The target is 5-methylcytosine-specific restriction enzyme A from Bacteroidota, possibly a single domain of it.

Target sequence: MPTNEKPKRNPKWNRDEIILALDLYFRIRPGQIHSSNPEVIALSILINKLPSFEDKPDQERYRNANGVSLKLSNFLAIDDSQEQKGMQSFSRLDQEIFNEFKDKKEILRNIVRKIKAALNDPEINLELQH

Starting nanobody, numbered sequentially along its chain: QVQLVESGGGLVQAGGSLRLSCAASERTSSILKMGWFRQAPGKEREFVAAINWGGGITDYADSVKGRFTISRDNNKNTISLQMNSLKPEDTAVYYCAAFAEDADPDGFDIIVHWGQGTQVTVSS

Predicted starting complex, target first:
Amino acid sequence: MPTNEKPKRNPKWNRDEIILALDLYFRIRPGQIHSSNPEVIALSILINKLPSFEDKPDQERYRNANGVSLKLSNFLAIDDSQEQKGMQSFSRLDQEIFNEFKDKKEILRNIVRKIKAALNDPEINLELQH
Amino acid sequence: QVQLVESGGGLVQAGGSLRLSCAASERTSSILKMGWFRQAPGKEREFVAAINWGGGITDYADSVKGRFTISRDNNKNTISLQMNSLKPEDTAVYYCAAFAEDADPDGFDIIVHWGQGTQVTVSS
């Protein structure tokens, strides 16, 4: 009988997901970067509400609190202003988005508000995703 | 707003047991996850245990695994924390938390509602 092997990898983080995580990264201390932080748990729940057209072969691990915590740790590795070590396996997109907003945090907050507003209105959601 | 009421705290000797309960009000936004956090004097609030409302998946802090059990009663919007083999290090104020959808005119979010806390004291 053939084994029931699932594809290994969920989709890469897209820009909106990374923006939401970066906003949280700037609001918490490095010591709060863990899967048990209530803000990390809440962000995991929020990200799972975003519309997605990609397959999620590992739904159990898809953007769970551990995955969100790992993304925040990637930002810690990117962030030169912090002495604590982060996870060096960050993506090029992580670096690009961090550099885009590290000195523009008010603009970041406004984009986060737009993403959250789009969750209330499915037609706005579709426009934000192109 | 979700309103959370904890009960069941108290004083117990080391090795003893307590059962905490938390009831959520029925007139608030949709709850997706509930759990327990605790705060000892001079320390930051720390995670204890959580349970997904829909699927019953549980999660525990390493320090309480095998000693604490979280459970739920969907008919009453209530969770419980059975705490066995208690240690003086478990002494803290225990807070119920609910992770709920909050859709207001300006946006959707997931917010955390907190109870007022119940004191657990474990004497040596």

Every structure and outcome here is computed, and no binding has been measured.

## Round 1

Three edits are made in the binder's CDR3: G to E at position 107, F to M at 108 and D to P at 109. Predicted binding is much weaker, and the starting design remains the parent sequence.

In the parent, the backbone of G107 hydrogen-bonds to target N120, F108 rests against target L46, K49 and L119, and D109 forms a salt bridge with target K116. The variant cannot be placed reliably on the target. Proline removes a charge and restricts the backbone, a plausible cause, but any of the edits could contribute.

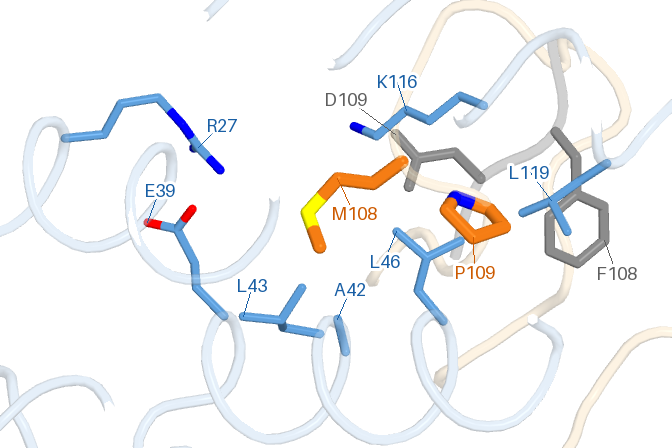
Binder edits F108M and D109P, overlaid on the parent's pose near target L46, K116 and L119, with old side chains gray, new ones orange and target residues blue. Throughout, dashed lines are the polar contacts of just the one model drawn; the text counts only contacts that most of the models share.

## Round 2

The edits are W to L at position 53, in CDR2, and V to I at 112, in CDR3. The variant ranks better and becomes the parent sequence.

Position 53 makes no lasting contact with either side chain. Binder V112 only grazes target P38 and A42, whereas isoleucine, one carbon larger, packs against both. Closer nonpolar packing is the likelier source of the gain, although neither edit is tested alone. The hydrogen bond from binder G107 to target N120 is lost.

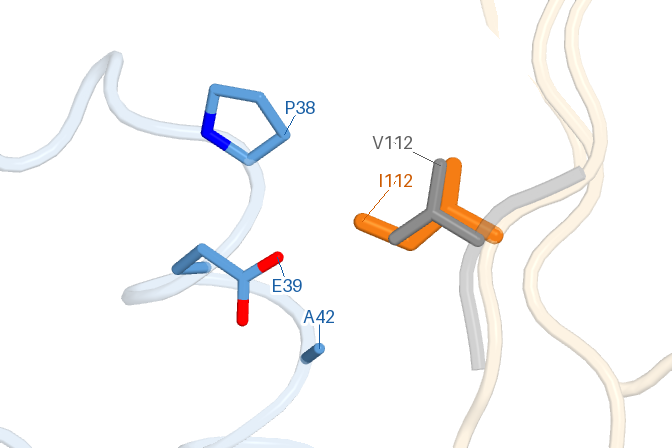
Binder edit V112I beside target P38, E39 and A42.

## Round 3

This round changes K to I at position 33, in CDR1, along with E to A at 101 and I to V at 112. It underperforms in silico, so the edits are dropped.

Binder position 33 touches target I45 as either residue. Alanine at 101 gives up the glutamate's packing and salt bridge with target K49, and valine at 112 again scarcely reaches target P38 and A42. Either loss could account for the decline.

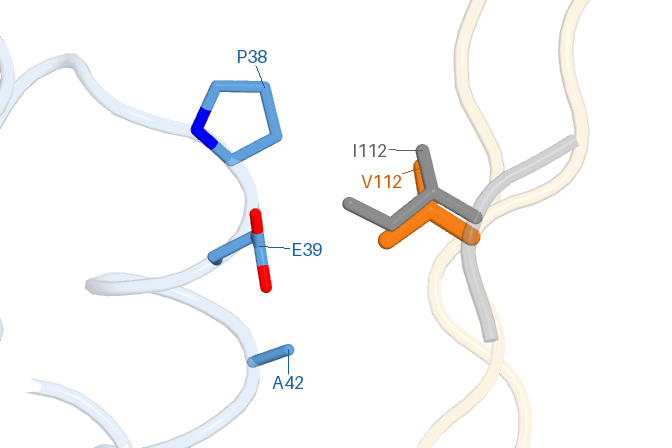
Binder edit I112V beside target P38, E39 and A42.

## Round 4

Here the edits are L to A at position 32, in CDR1, and F to H at 99, in CDR3. The result is far inferior by the score, and the parent sequence stands.

Binder L32 only brushes target I45 and K49, but F99 lies against I41, A42 and I45, a nonpolar patch on a target helix. No dependable pose emerges for the variant. Histidine is smaller and more polar than phenylalanine, which makes it the stronger suspect.

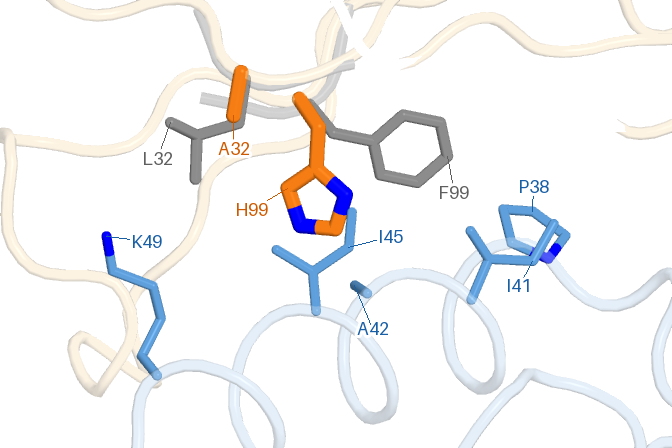
Binder edits F99H and L32A, overlaid on the parent's pose near target I41, A42, I45 and K49.

## Round 5

The binder changes from F to Y at position 99 and from E to D at 101. It ranks far worse and is set aside.

Both edits look conservative, yet the predicted placement becomes uncertain. Tyrosine adds a hydroxyl that may be hard to accommodate against target I41, A42 and I45. Aspartate keeps the charge that pairs with target K49 but shortens its reach. This round cannot separate the two effects.

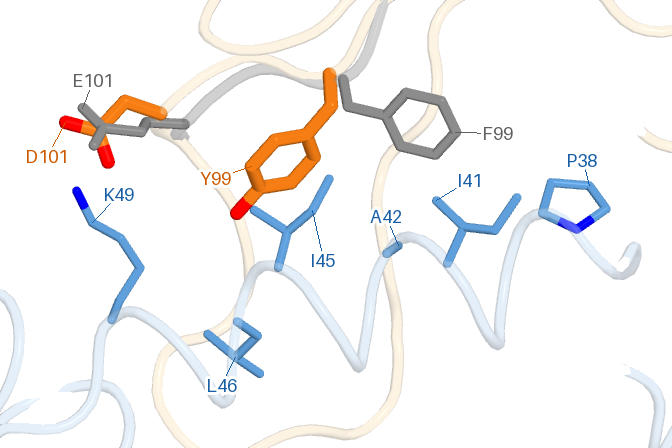
Binder edits F99Y and E101D, overlaid on the parent's pose near target I41, A42, I45 and K49.

## Round 6

A single edit is made, F to L at position 108. The variant is expected to be a stronger binder and is carried forward.

Binder L108 keeps the packing on target L119 and the backbone-to-backbone hydrogen bond with target K116, while losing the ring's contacts with target L46 and K49. The gain belongs to this edit, but the contacts do not explain it. A smaller hydrophobic side chain may simply fit more comfortably.

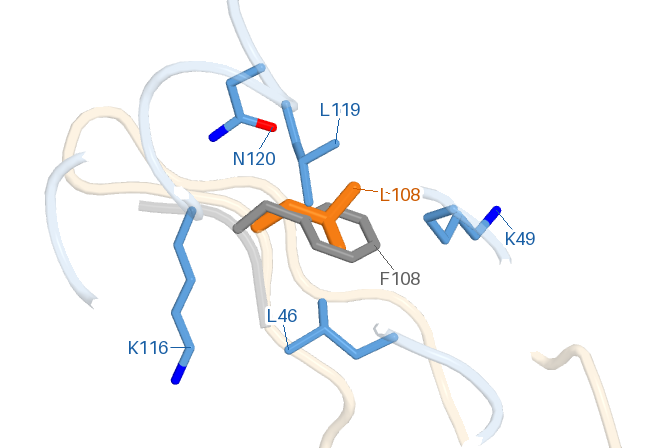
Binder edit F108L among target L46, K49, K116, L119 and N120.

## Round 7

The edits are L to E at position 32, P to G at 105 and G to V at 107. Together they outperform the parent sequence in silico and are all retained.

Where leucine made only glancing contact, binder E32 packs against target I45 and K49 and forms a salt bridge with the lysine. P105 had no persistent contact, but G105 hydrogen-bonds to target N120 through its backbone, perhaps because the loop is freer to bend. V107 supplies a side chain that lies against target R113, K116 and A117, a surface glycine hardly reached.

Elsewhere, binder F47 gains contact with target I41, and binder L108 with target N120. Each edit offers a plausible benefit, so the credit stays with the group.

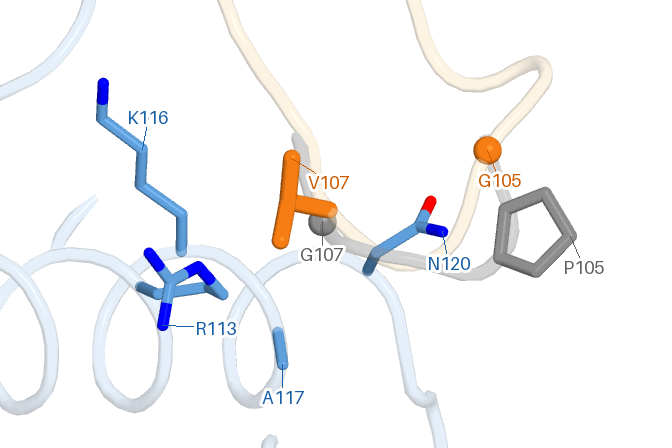
Binder edits G107V and P105G beside target R113, K116, A117 and N120.

## Round 8

The only edit is F to S at position 99. Predicted binding is far weaker, and the parent sequence is kept.

In the parent, binder F99 covers target P38, I41, A42 and I45. With serine, the model finds no convincing arrangement of the complex. Because the edit stands alone, it shows that position 99 matters, presumably because a small polar side chain leaves this nonpolar surface uncovered.

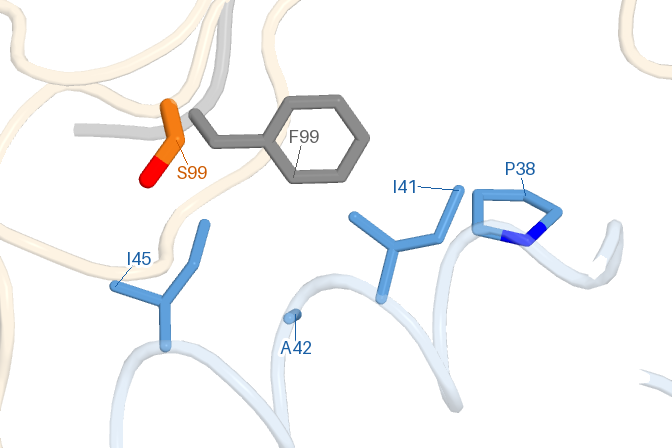
Binder edit F99S, overlaid on the parent's pose near target P38, I41, A42 and I45.

## Round 9

This variant combines G to K at position 54, in CDR2, with E to D at 101 and D to G at 106. It ranks about level with the parent sequence, which stays in place.

Position 54 has no regular contact before or after. Binder D101 keeps the salt bridge with target K49 but loses the packing. G106 takes over from G105 the backbone hydrogen bond to target N120. Aspartate at 101 thus appears tolerable, which points toward the tyrosine in round 5, although the parent has since changed.

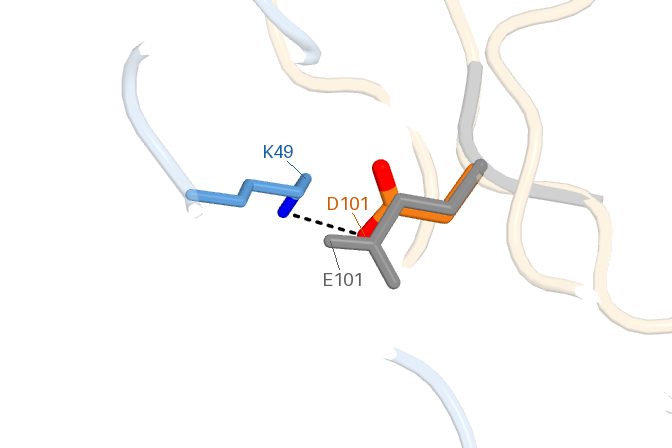
Binder edit E101D beside target K49.

## Round 10

The edits are F to Q at position 99, E to W at 101 and V to Y at 107. The variant is expected to be a much weaker binder and is discarded.

Its position on the target is unresolved, so only the parent's contacts offer clues. Glutamine brings a polar amide to the patch around target I41 and I45, tryptophan cannot form the salt bridge with target K49, and tyrosine may crowd target R113, K116 and A117. The individual costs are unknown.

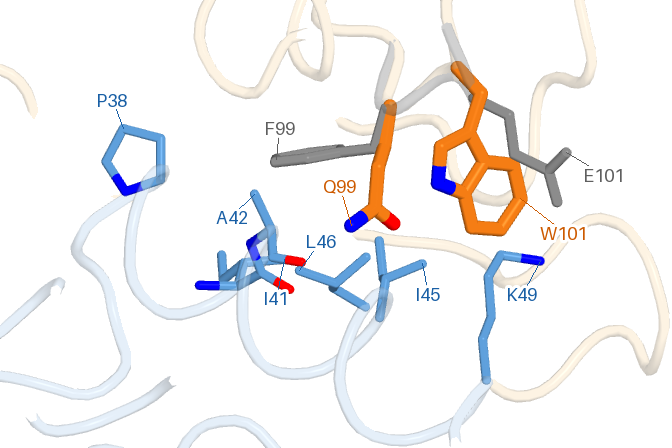
Binder edits F99Q and E101W, overlaid on the parent's pose near target I41, A42, I45 and K49.

## Round 11

Two neighbors change, L to P at position 108 and D to R at 109. The pair underperforms badly in silico, and neither edit is kept.

Binder P108 touches target K116 and N120 but loses the packing on K49 and L119. The backbone hydrogen bond with K116 also disappears, consistent with proline's lack of an amide hydrogen. Binder R109 replaces the salt bridge to K116 with a like charge and makes no stable contact. Binder G105 also lets go of target N120, and V107 of target A117, suggesting that the disturbance spreads along the loop.

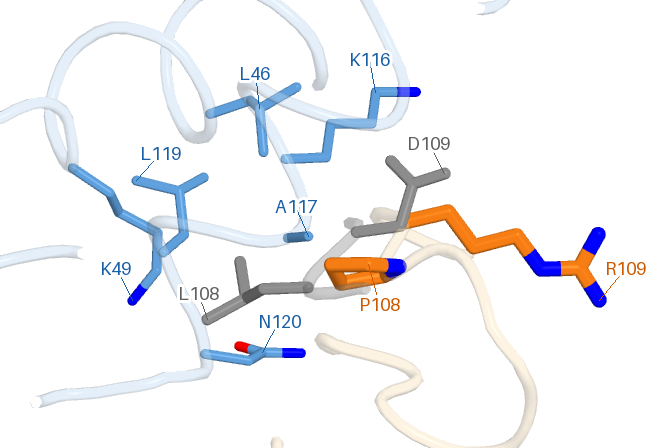
Binder edits L108P and D109R near target K49, K116, L119 and N120.

## Round 12

The edits are F to I at position 99, D to N at 109 and I to F at 110. This design is far inferior by the score, leaving the parent sequence unchanged.

Binder I99 still meets target I41, A42 and I45 but misses P38. Neutral N109 loses the salt bridge and only skims target K116. Binder I110 had packed on target A42, I45 and L46, and F110 trades A42 for K49. Binder E101 loses its hold on K49, possibly displaced by the new ring, and F47 leaves target I41. Retaining hydrophobic side chains does not rescue this combination.

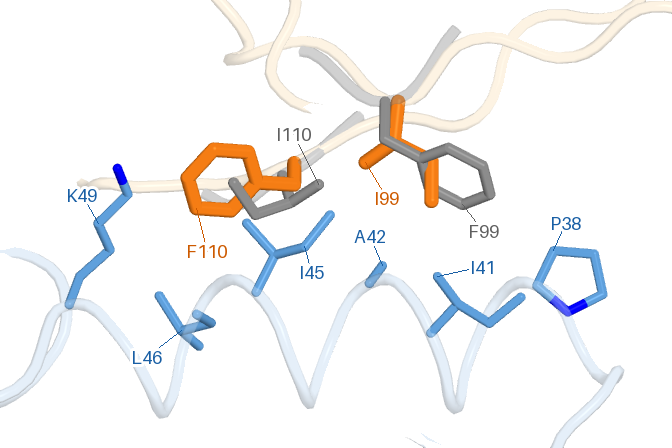
Binder edits F99I and I110F near target P38, I41, A42, I45, L46 and K49.

## Round 13

This round introduces F to Y at position 99, D to N at 106 and I to M at 112. The variant ranks much worse and is not adopted.

No trustworthy pose is obtained. In the parent, binder D106 is marginal to the interface, while F99 and I112 share target P38 and A42. Tyrosine at 99 again accompanies a large decline, reinforcing the suspicion about its hydroxyl, though methionine may also fit less snugly than isoleucine.

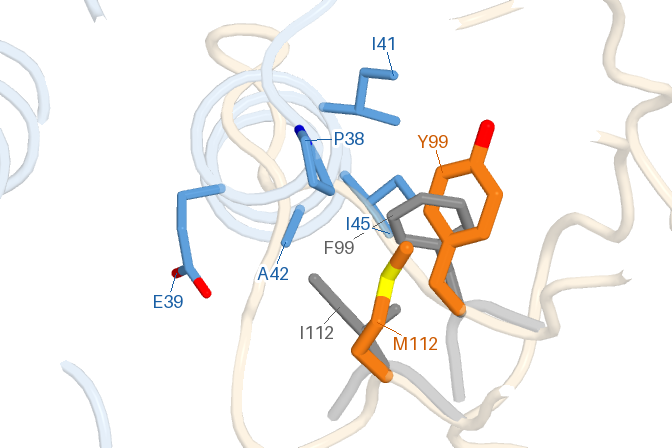
Binder edits F99Y and I112M, overlaid on the parent's pose near target P38, I41, A42 and I45.

## Round 14

The edits are E to K at position 101 and I to P at 110. Predicted binding is much weaker, so the parent sequence carries on.

The variant has no well-defined placement. Lysine puts a positive charge where glutamate paired with target K49. Proline removes the side chain that packed on target A42, I45 and L46 and may bend CDR3. Either could be enough.

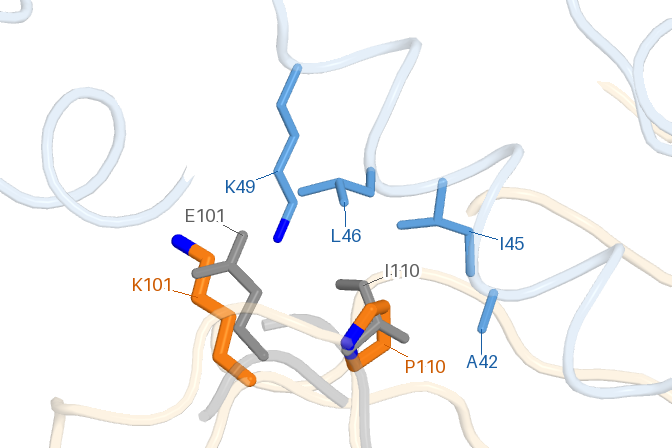
Binder edits I110P and E101K, overlaid on the parent's pose near target A42, I45, L46 and K49.

## Round 15

The edit D to G at position 106 is made alone. It is essentially tied by the score, and the parent sequence is retained.

Binder D106 makes only slight contact with target A117 and N120. As in round 9, G106 forms a backbone hydrogen bond to N120 while G105 loses its own, an exchange that probably explains the even result.

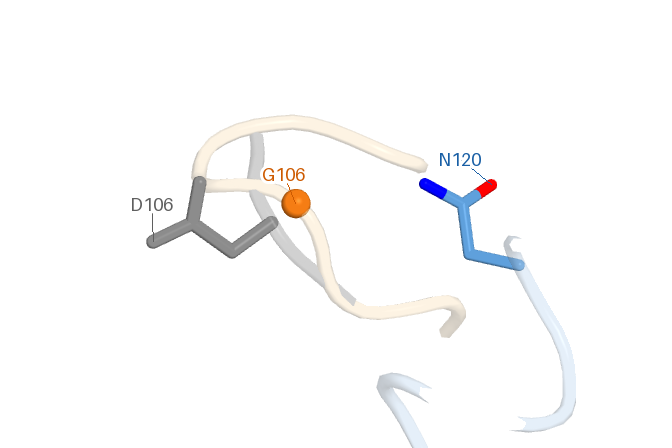
Binder edit D106G beside target N120.

## The resulting design

The best design comes from round 7. It carries L to E at position 32, W to L at 53, P to G at 105, G to V at 107, F to L at 108 and V to I at 112. It ranks far better than the start, and its interface is predicted with confidence.

Final sequence: QVQLVESGGGLVQAGGSLRLSCAASERTSSIEKMGWFRQAPGKEREFVAAINLGGGITDYADSVKGRFTISRDNNKNTISLQMNSLKPEDTAVYYCAAFAEDADGDVLDIIIHWGQGTQVTVSS

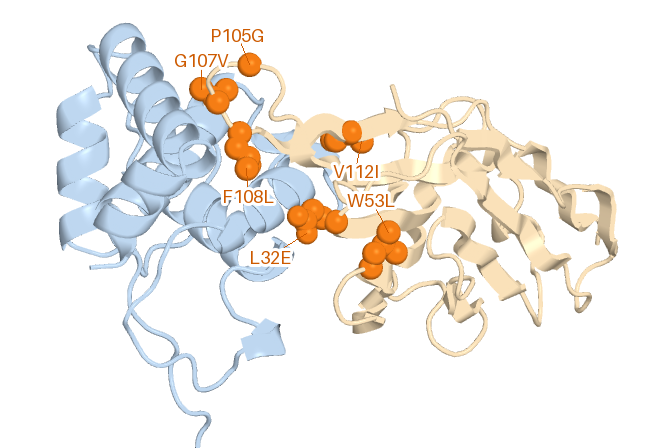
The final complex, with the target pale blue, the binder pale orange and side chains that differ from the start shown as orange spheres.

## What the target favors

The predictions favor nonpolar cover for the helical face formed by target P38, I41, A42, I45 and L46. Binder F99 is central, and every variant replacing it ranks far worse, although only serine is tested alone. Isoleucines at binder positions 110 and 112 extend that cover, supported by framework F37, F47 and W114.

The target's lysines favor acidic partners: binder E32 and E101 for K49, with aspartate apparently acceptable at 101, and binder D109 for K116. Along the target helix from R113 to N120, the preferred design has valine at binder position 107, leucine rather than phenylalanine at 108, and a glycine whose backbone reaches N120. The side chain at 106 appears dispensable.

The predictions argue against replacing F99, neutralizing or reversing the charges at binder positions 101 and 109, and placing proline at 108 to 110. The last two cautions rest on combined edits and are less certain for any single position.